Designing a nanobody against immunity protein 7

The target is immunity protein 7 of a polymorphic toxin system from Thermomonosporaceae.

Target sequence: MAEWALRAETAAGRSYDAPNEALLLRLLGELGPGNQFLVVDRLDAPNDQHYMQIYRELDGTYTIEYRTGAADQHFETGAADLRQTFTVLTGWATGSPDWREGHDWRQWPVP

Starting nanobody, numbered sequentially along the chain: DVQLQASGGGSVQAGGSLRLSCVASQNLDRFRPVGWYRQVPGSQRERVALIFSRHLEYAGSVEGRFTISRDNAKNSIYLQMNNLKPEDSAVYYCRASASQDYWGQGTQVTVSS

Computed backbone of the complex, before any changes:
Amino acid sequence: MAEWALRAETAAGRSYDAPNEALLLRLLGELGPGNQFLVVDRLDAPNDQHYMQIYRELDGTYTIEYRTGAADQHFETGAADLRQTFTVLTGWATGSPDWREGHDWRQWPVP
Amino acid sequence: DVQLQASGGGSVQAGGSLRLSCVASQNLDRFRPVGWYRQVPGSQRERVALIFSRHLEYAGSVEGRFTISRDNAKNSIYLQMNNLKPEDSAVYYCRASASQDYWGQGTQVTVSS
């Protein structure tokens, strides 16, 4: 797997530098009550506003959000299960051109 | 580049209340998560309360007693601590995260029996 310039953090755990796919899958699998979010930041981006964040809802579904540079470039979708969420996260992490497909992304209103 | 200044600690008897404040030098919208941690000497910092996107998360030991909130206009994060217990005694640190961690300098909370 390509070495990613990423940093991962979960609600319960410490930061993880350069996470690989296996680690990202493990971190997603550990989401649940008491540890409900994962944030993955791009470290090679022009600023610190390039990231994906994942929240596992109490009903077991996932909320996925990403930001591309600024607060007005913030998008959200839902995912039903771990597999869908993992596919989105790894596609985003590797820069796959299709990683957004299959999901209805909603841009957040600018505050 | 990011400065966090925590305040509001002090000494209080068990059952009392304190309100912690943390002022950031930048808009809170930049960070995820923001919140409060605490540390007793010789131990690791432990999570107390976080704001993550539109969700609030609390450590089980403080749920129902502590309330985290924020005021984006003032770049401030608050921790209202009610029904304090001696085991809540610690240095409380505010934290804001954005590709790296930014920490306040801490504010001491001491709860006597």

The structures and effects described here come from a structural model and are plausible predictions, untested by experiment.

1. Binder E57, in CDR2, rests against target F37. Is the E57R mutant an improvement over the parent sequence? Prediction: no, it is a large step backward. The model cannot place this mutant reliably. A long, positive side chain probably fits poorly beside the aromatic ring.

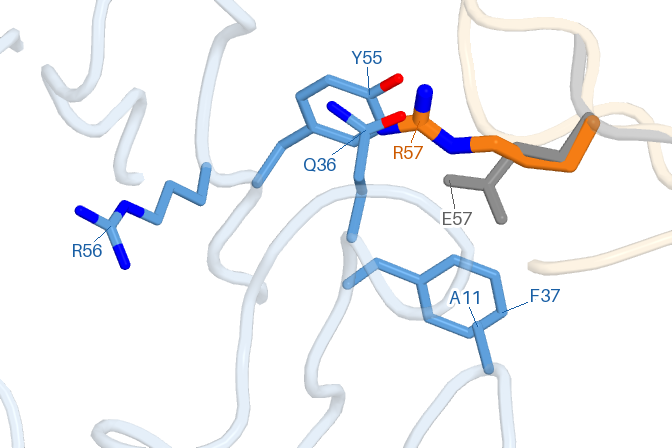
E57R laid onto the parent's pose near target Q36, F37 and Y55, with the old side chain gray, the new one orange and target residues blue. In every panel, a dashed line is a polar contact in that particular model; the text counts only contacts that most of the models share.

2. Binder H55, in CDR2, lies against target Y55 and hydrogen-bonds to target E57. True or false: H55V strengthens binding. Prediction: false; binding gets weaker. Valine still meets target Y55 but cannot form the hydrogen bond, a loss that new contacts elsewhere apparently fail to repay.

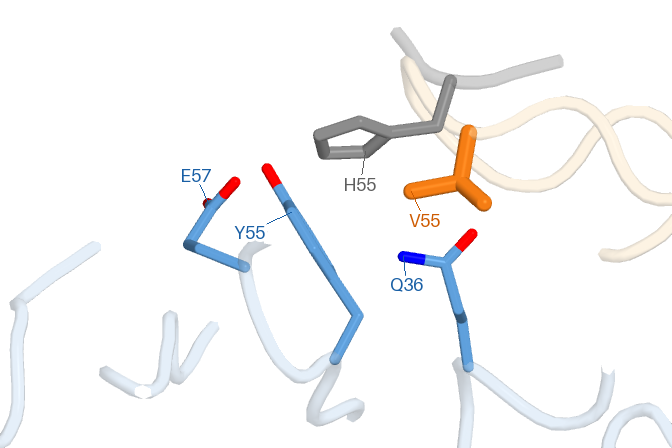
H55V with target Q36, Y55 and E57.

3. Binder S53, in CDR2, hydrogen-bonds to target E65. If we swap in S53T, does the binder hold on any differently? Prediction: yes, it loses much of its hold. Threonine keeps that bond, adds one to target Q53 and touches target W108, while binder R47 and S99 each lose a contact. These changes do not readily explain so large a drop.

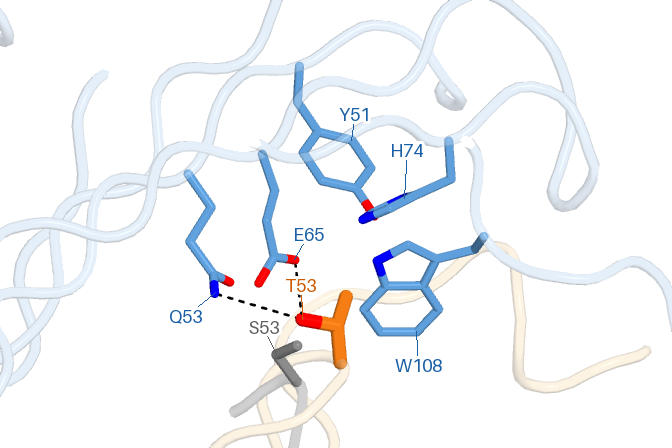
S53T with target Q53, E65 and W108.

4. Binder H55 still touches target Y55 and bonds to target E57. Does H55D improve on the parent sequence? Prediction: no, it is much worse. No dependable binding arrangement emerges. Aspartate removes the ring and puts a negative charge near the target's glutamate, which likely repels it.

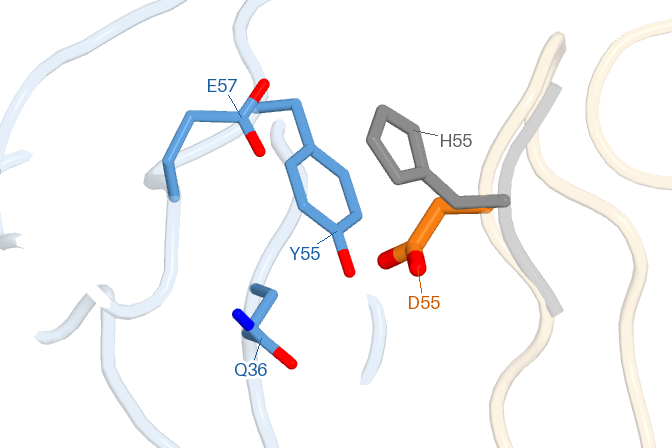
H55D laid onto the parent's pose near target Y55 and E57.

5. Binder D29, in CDR1, makes a backbone hydrogen bond to target R67. True or false: D29R tightens binding. Prediction: false; binding gets far weaker. The model is unsure where this mutant sits. A backbone bond need not depend on the side chain, so repulsion between the two arginines is the likelier cause.

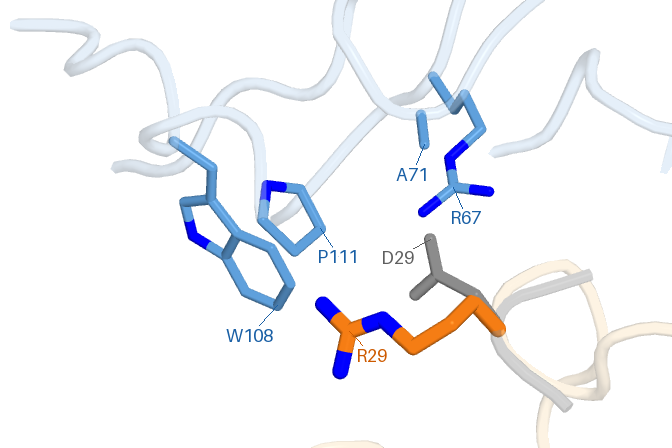
D29R laid onto the parent's pose near target R67, A71 and W108.

6. Binder R95, in CDR3, forms a salt bridge with target E9. Does swapping in R95Y change the binder's hold? Prediction: yes, it loosens greatly, and the complex becomes uncertain. Neutral tyrosine cannot replace the charge pair, and it may leave the nearby negative charges of target E9 and binder D101 unbalanced.

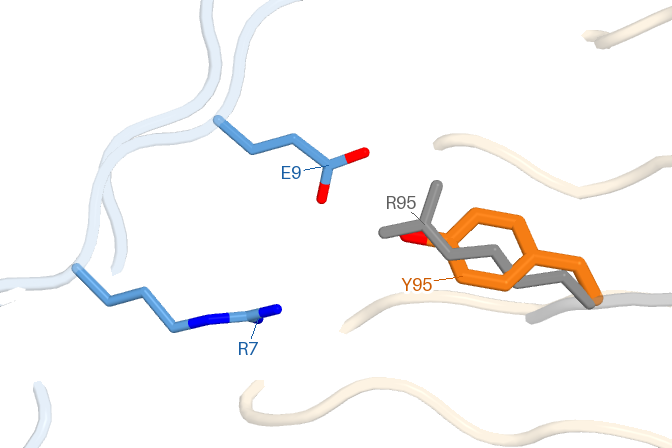
R95Y laid onto the parent's pose near target R7 and E9.

7. Binder S97, in CDR3, hydrogen-bonds to target E9. Is the S97T mutant an improvement over the parent sequence? Prediction: no, it is on par. Threonine only grazes E9, which suggests that the serine's bond is dispensable. The parent keeps its serine.

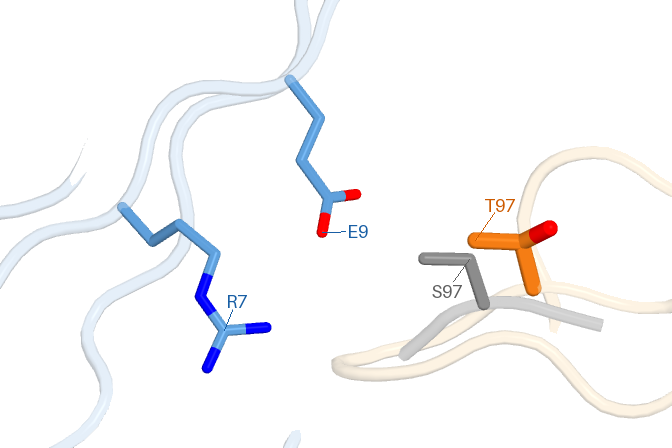
S97T with target R7 and E9.

8. Binder Q100, in CDR3, just brushes target R7. True or false: Q100L strengthens binding. Prediction: false; binding is essentially unchanged. Leucine makes no lasting contact with the target, so this position seems too peripheral to matter much. The substitution is not kept.

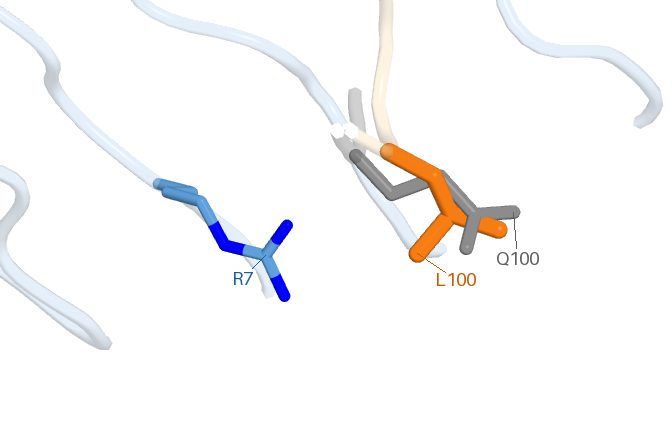
Q100L with target R7.

9. Binder E57 sits against target F37. If we swap in E57Y, does the binder grip any differently? Prediction: yes, it loses hold. Tyrosine gives up the F37 contact and only skims target G34. Aromatic rings often pair well, but this one may be too bulky to settle here.

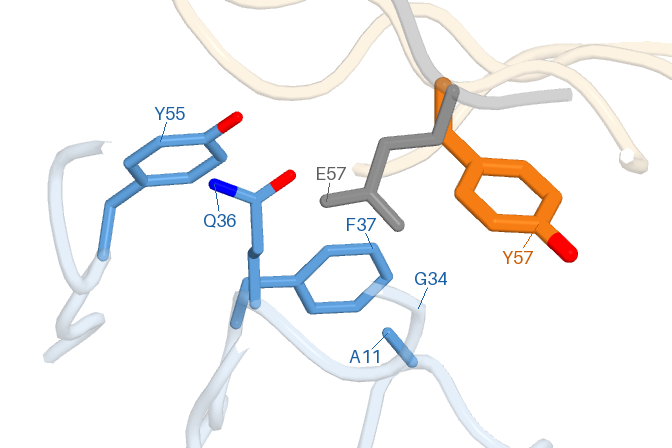
E57Y with target G34, Q36 and F37.

10. Binder S99, in CDR3, touches target D41 and makes a backbone hydrogen bond to target R7. Is S99P an improvement over the parent sequence? Prediction: yes, an improvement. Proline keeps the D41 contact but loses the bond, while binder E57 now touches target Q36 and bonds to its backbone. Proline restricts backbone motion, so it may hold CDR3 in a shape suited to binding. This mutant becomes the parent sequence.

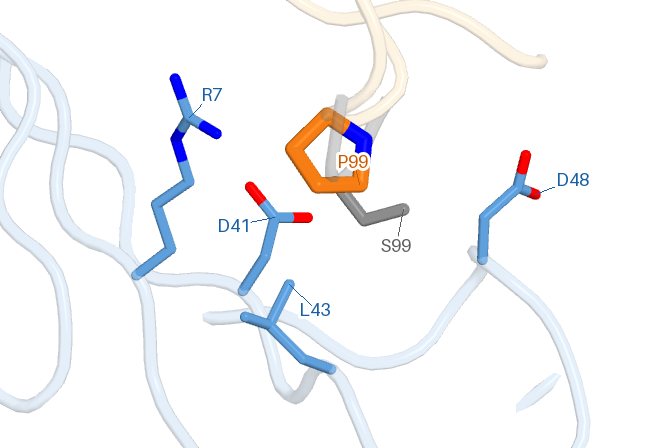
S99P with target R7, D41 and D48.

11. Binder P33, in CDR1, leans on target F37. True or false: P33F strengthens binding. Prediction: false; binding stays about the same. Phenylalanine reaches target E9 as well as F37, and two contacts return elsewhere, but binder E57 loses its hold on target Q36. The gains and losses may cancel, and P33 stays.

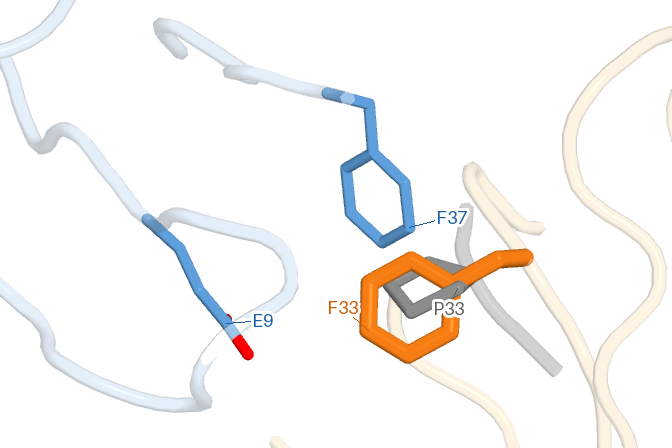
P33F with target E9 and F37.

12. In the current parent, binder H55 lies against target Y55 without bonding to target E57. If we swap in H55Y, does the binder hold on any differently? Prediction: yes, it holds on better. The new tyrosine presses against both target residues and hydrogen-bonds to E57. A ring with a far-reaching hydrogen-bond donor seems to suit this spot, and valine and aspartate offer neither feature. H55Y joins S99P in the parent sequence.

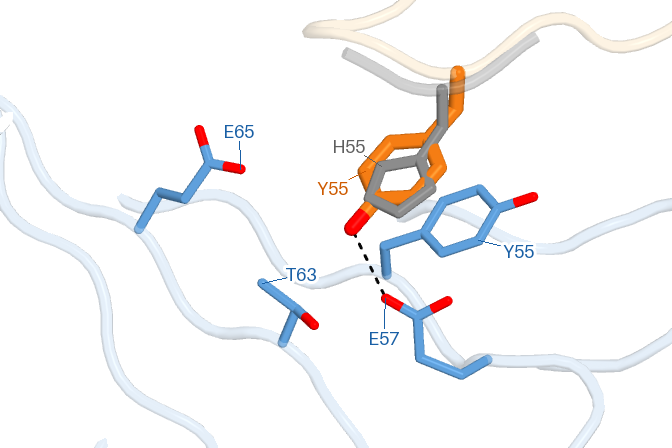
H55Y with target Y55, E57 and T63.

13. Binder A98, in CDR3, makes only slight contact with target D48. Does A98L improve on the parent sequence? Prediction: no, it is a big setback. Leucine hardly engages D48 either. Meanwhile binder R30 loses its salt bridge to D48 and its backbone bond to target Q49, meeting target P109 and P111 instead. The larger side chain probably crowds R30 out of place.

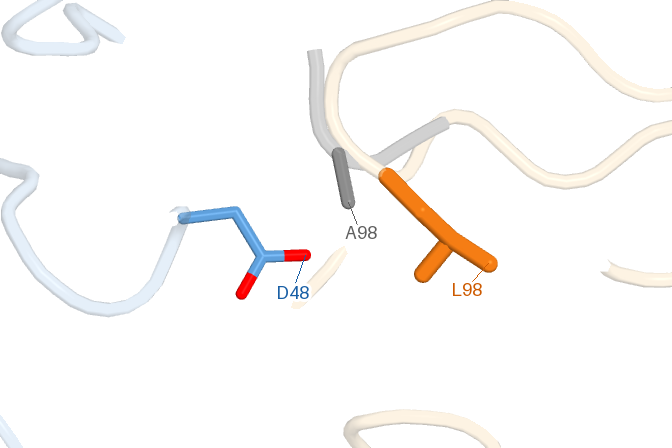
A98L with target D48.

14. Binder R54, in CDR2, forms salt bridges with target E65 and E76. True or false: R54N tightens binding. Prediction: false; binding weakens sharply. Asparagine loses both bridges and merely brushes target W108. This acidic patch appears to need a long, positively charged partner.

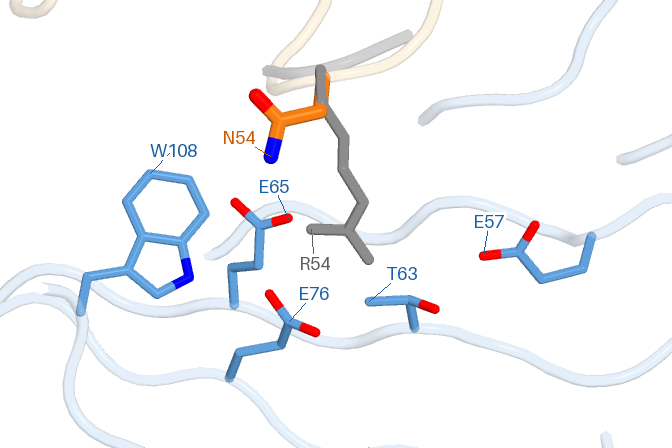
R54N with target E65, E76 and W108.

15. Binder F52, in CDR2, covers target F37, V39 and Q53. Does swapping in F52L alter the binder's hold? Prediction: not really; it is much the same as before. Leucine keeps those contacts and also reaches target Y55, suggesting that hydrophobic bulk matters more here than an aromatic ring. The parent retains F52.

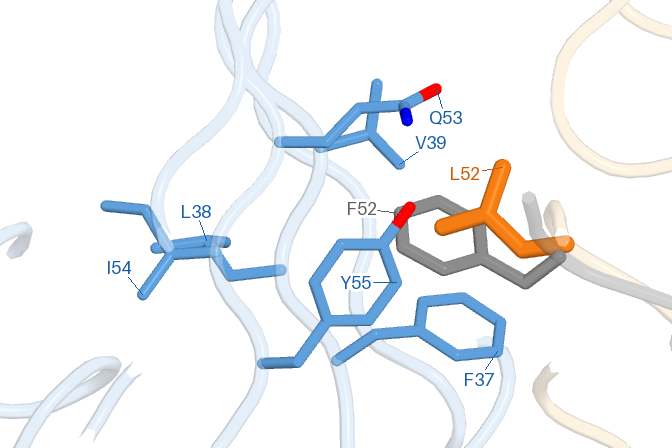
F52L with target F37, V39, Q53 and Y55.

16. Binder E57 now touches target Q36 and hydrogen-bonds to its backbone. Is the E57I mutant an improvement over the parent sequence? Prediction: yes, it is a step forward. Isoleucine gives up the bond but nestles against target Q36, F37 and Y55. A compact, nonpolar side chain likely fits these rings better than charged glutamate or the larger arginine and tyrosine. The substitution is kept.

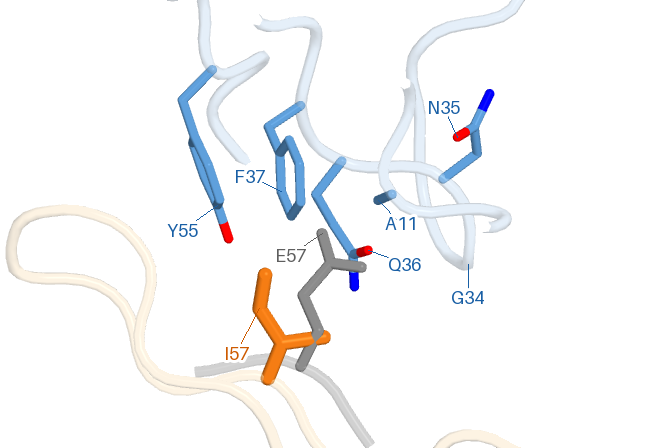
E57I with target Q36, F37 and Y55.

The best design overall carries H55Y, E57I and S99P. It is predicted to bind far better than the starting nanobody, and its interface is modelled with confidence.

Final sequence: DVQLQASGGGSVQAGGSLRLSCVASQNLDRFRPVGWYRQVPGSQRERVALIFSRYLIYAGSVEGRFTISRDNAKNSIYLQMNNLKPEDSAVYYCRASAPQDYWGQGTQVTVSS

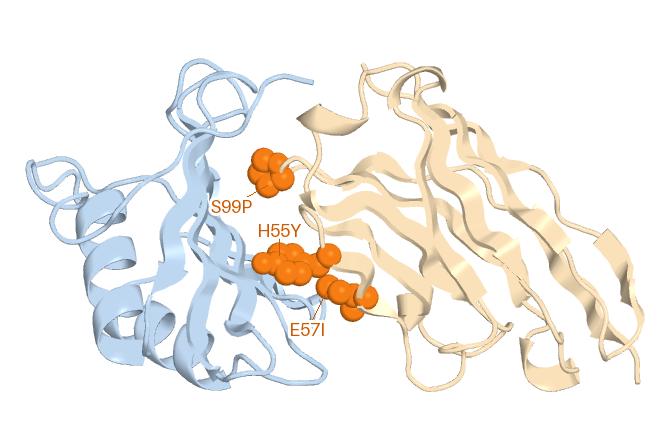
The final complex, with the target pale blue, the binder pale orange and the side chains that differ from the start as orange spheres.

The predictions favor a binder that covers the target's hydrophobic strand surface at F37, V39 and Y55 and pairs with the charges around it. For the surface, they favor phenylalanine or leucine at binder position 52, compact isoleucine at 57, and tyrosine at 55, whose hydroxyl can bond to target E57 and T63. For the charges, they favor keeping binder R54 opposite target E76, binder R95 opposite target E9, and binder D29 opposite target R67. Binder R30 and R32 also form salt bridges, with target D48 and D41 respectively, though neither is substituted directly. Proline is favored at binder position 99, while 33, 97 and 100 tolerate the substitutions tried.

The predictions argue against placing like charges together, as at binder positions 29 and 55, and against removing the arginines at 54 and 95. They also disfavor valine at 55, arginine or tyrosine at 57, and extra bulk at S53 or A98, where small side chains fare much better.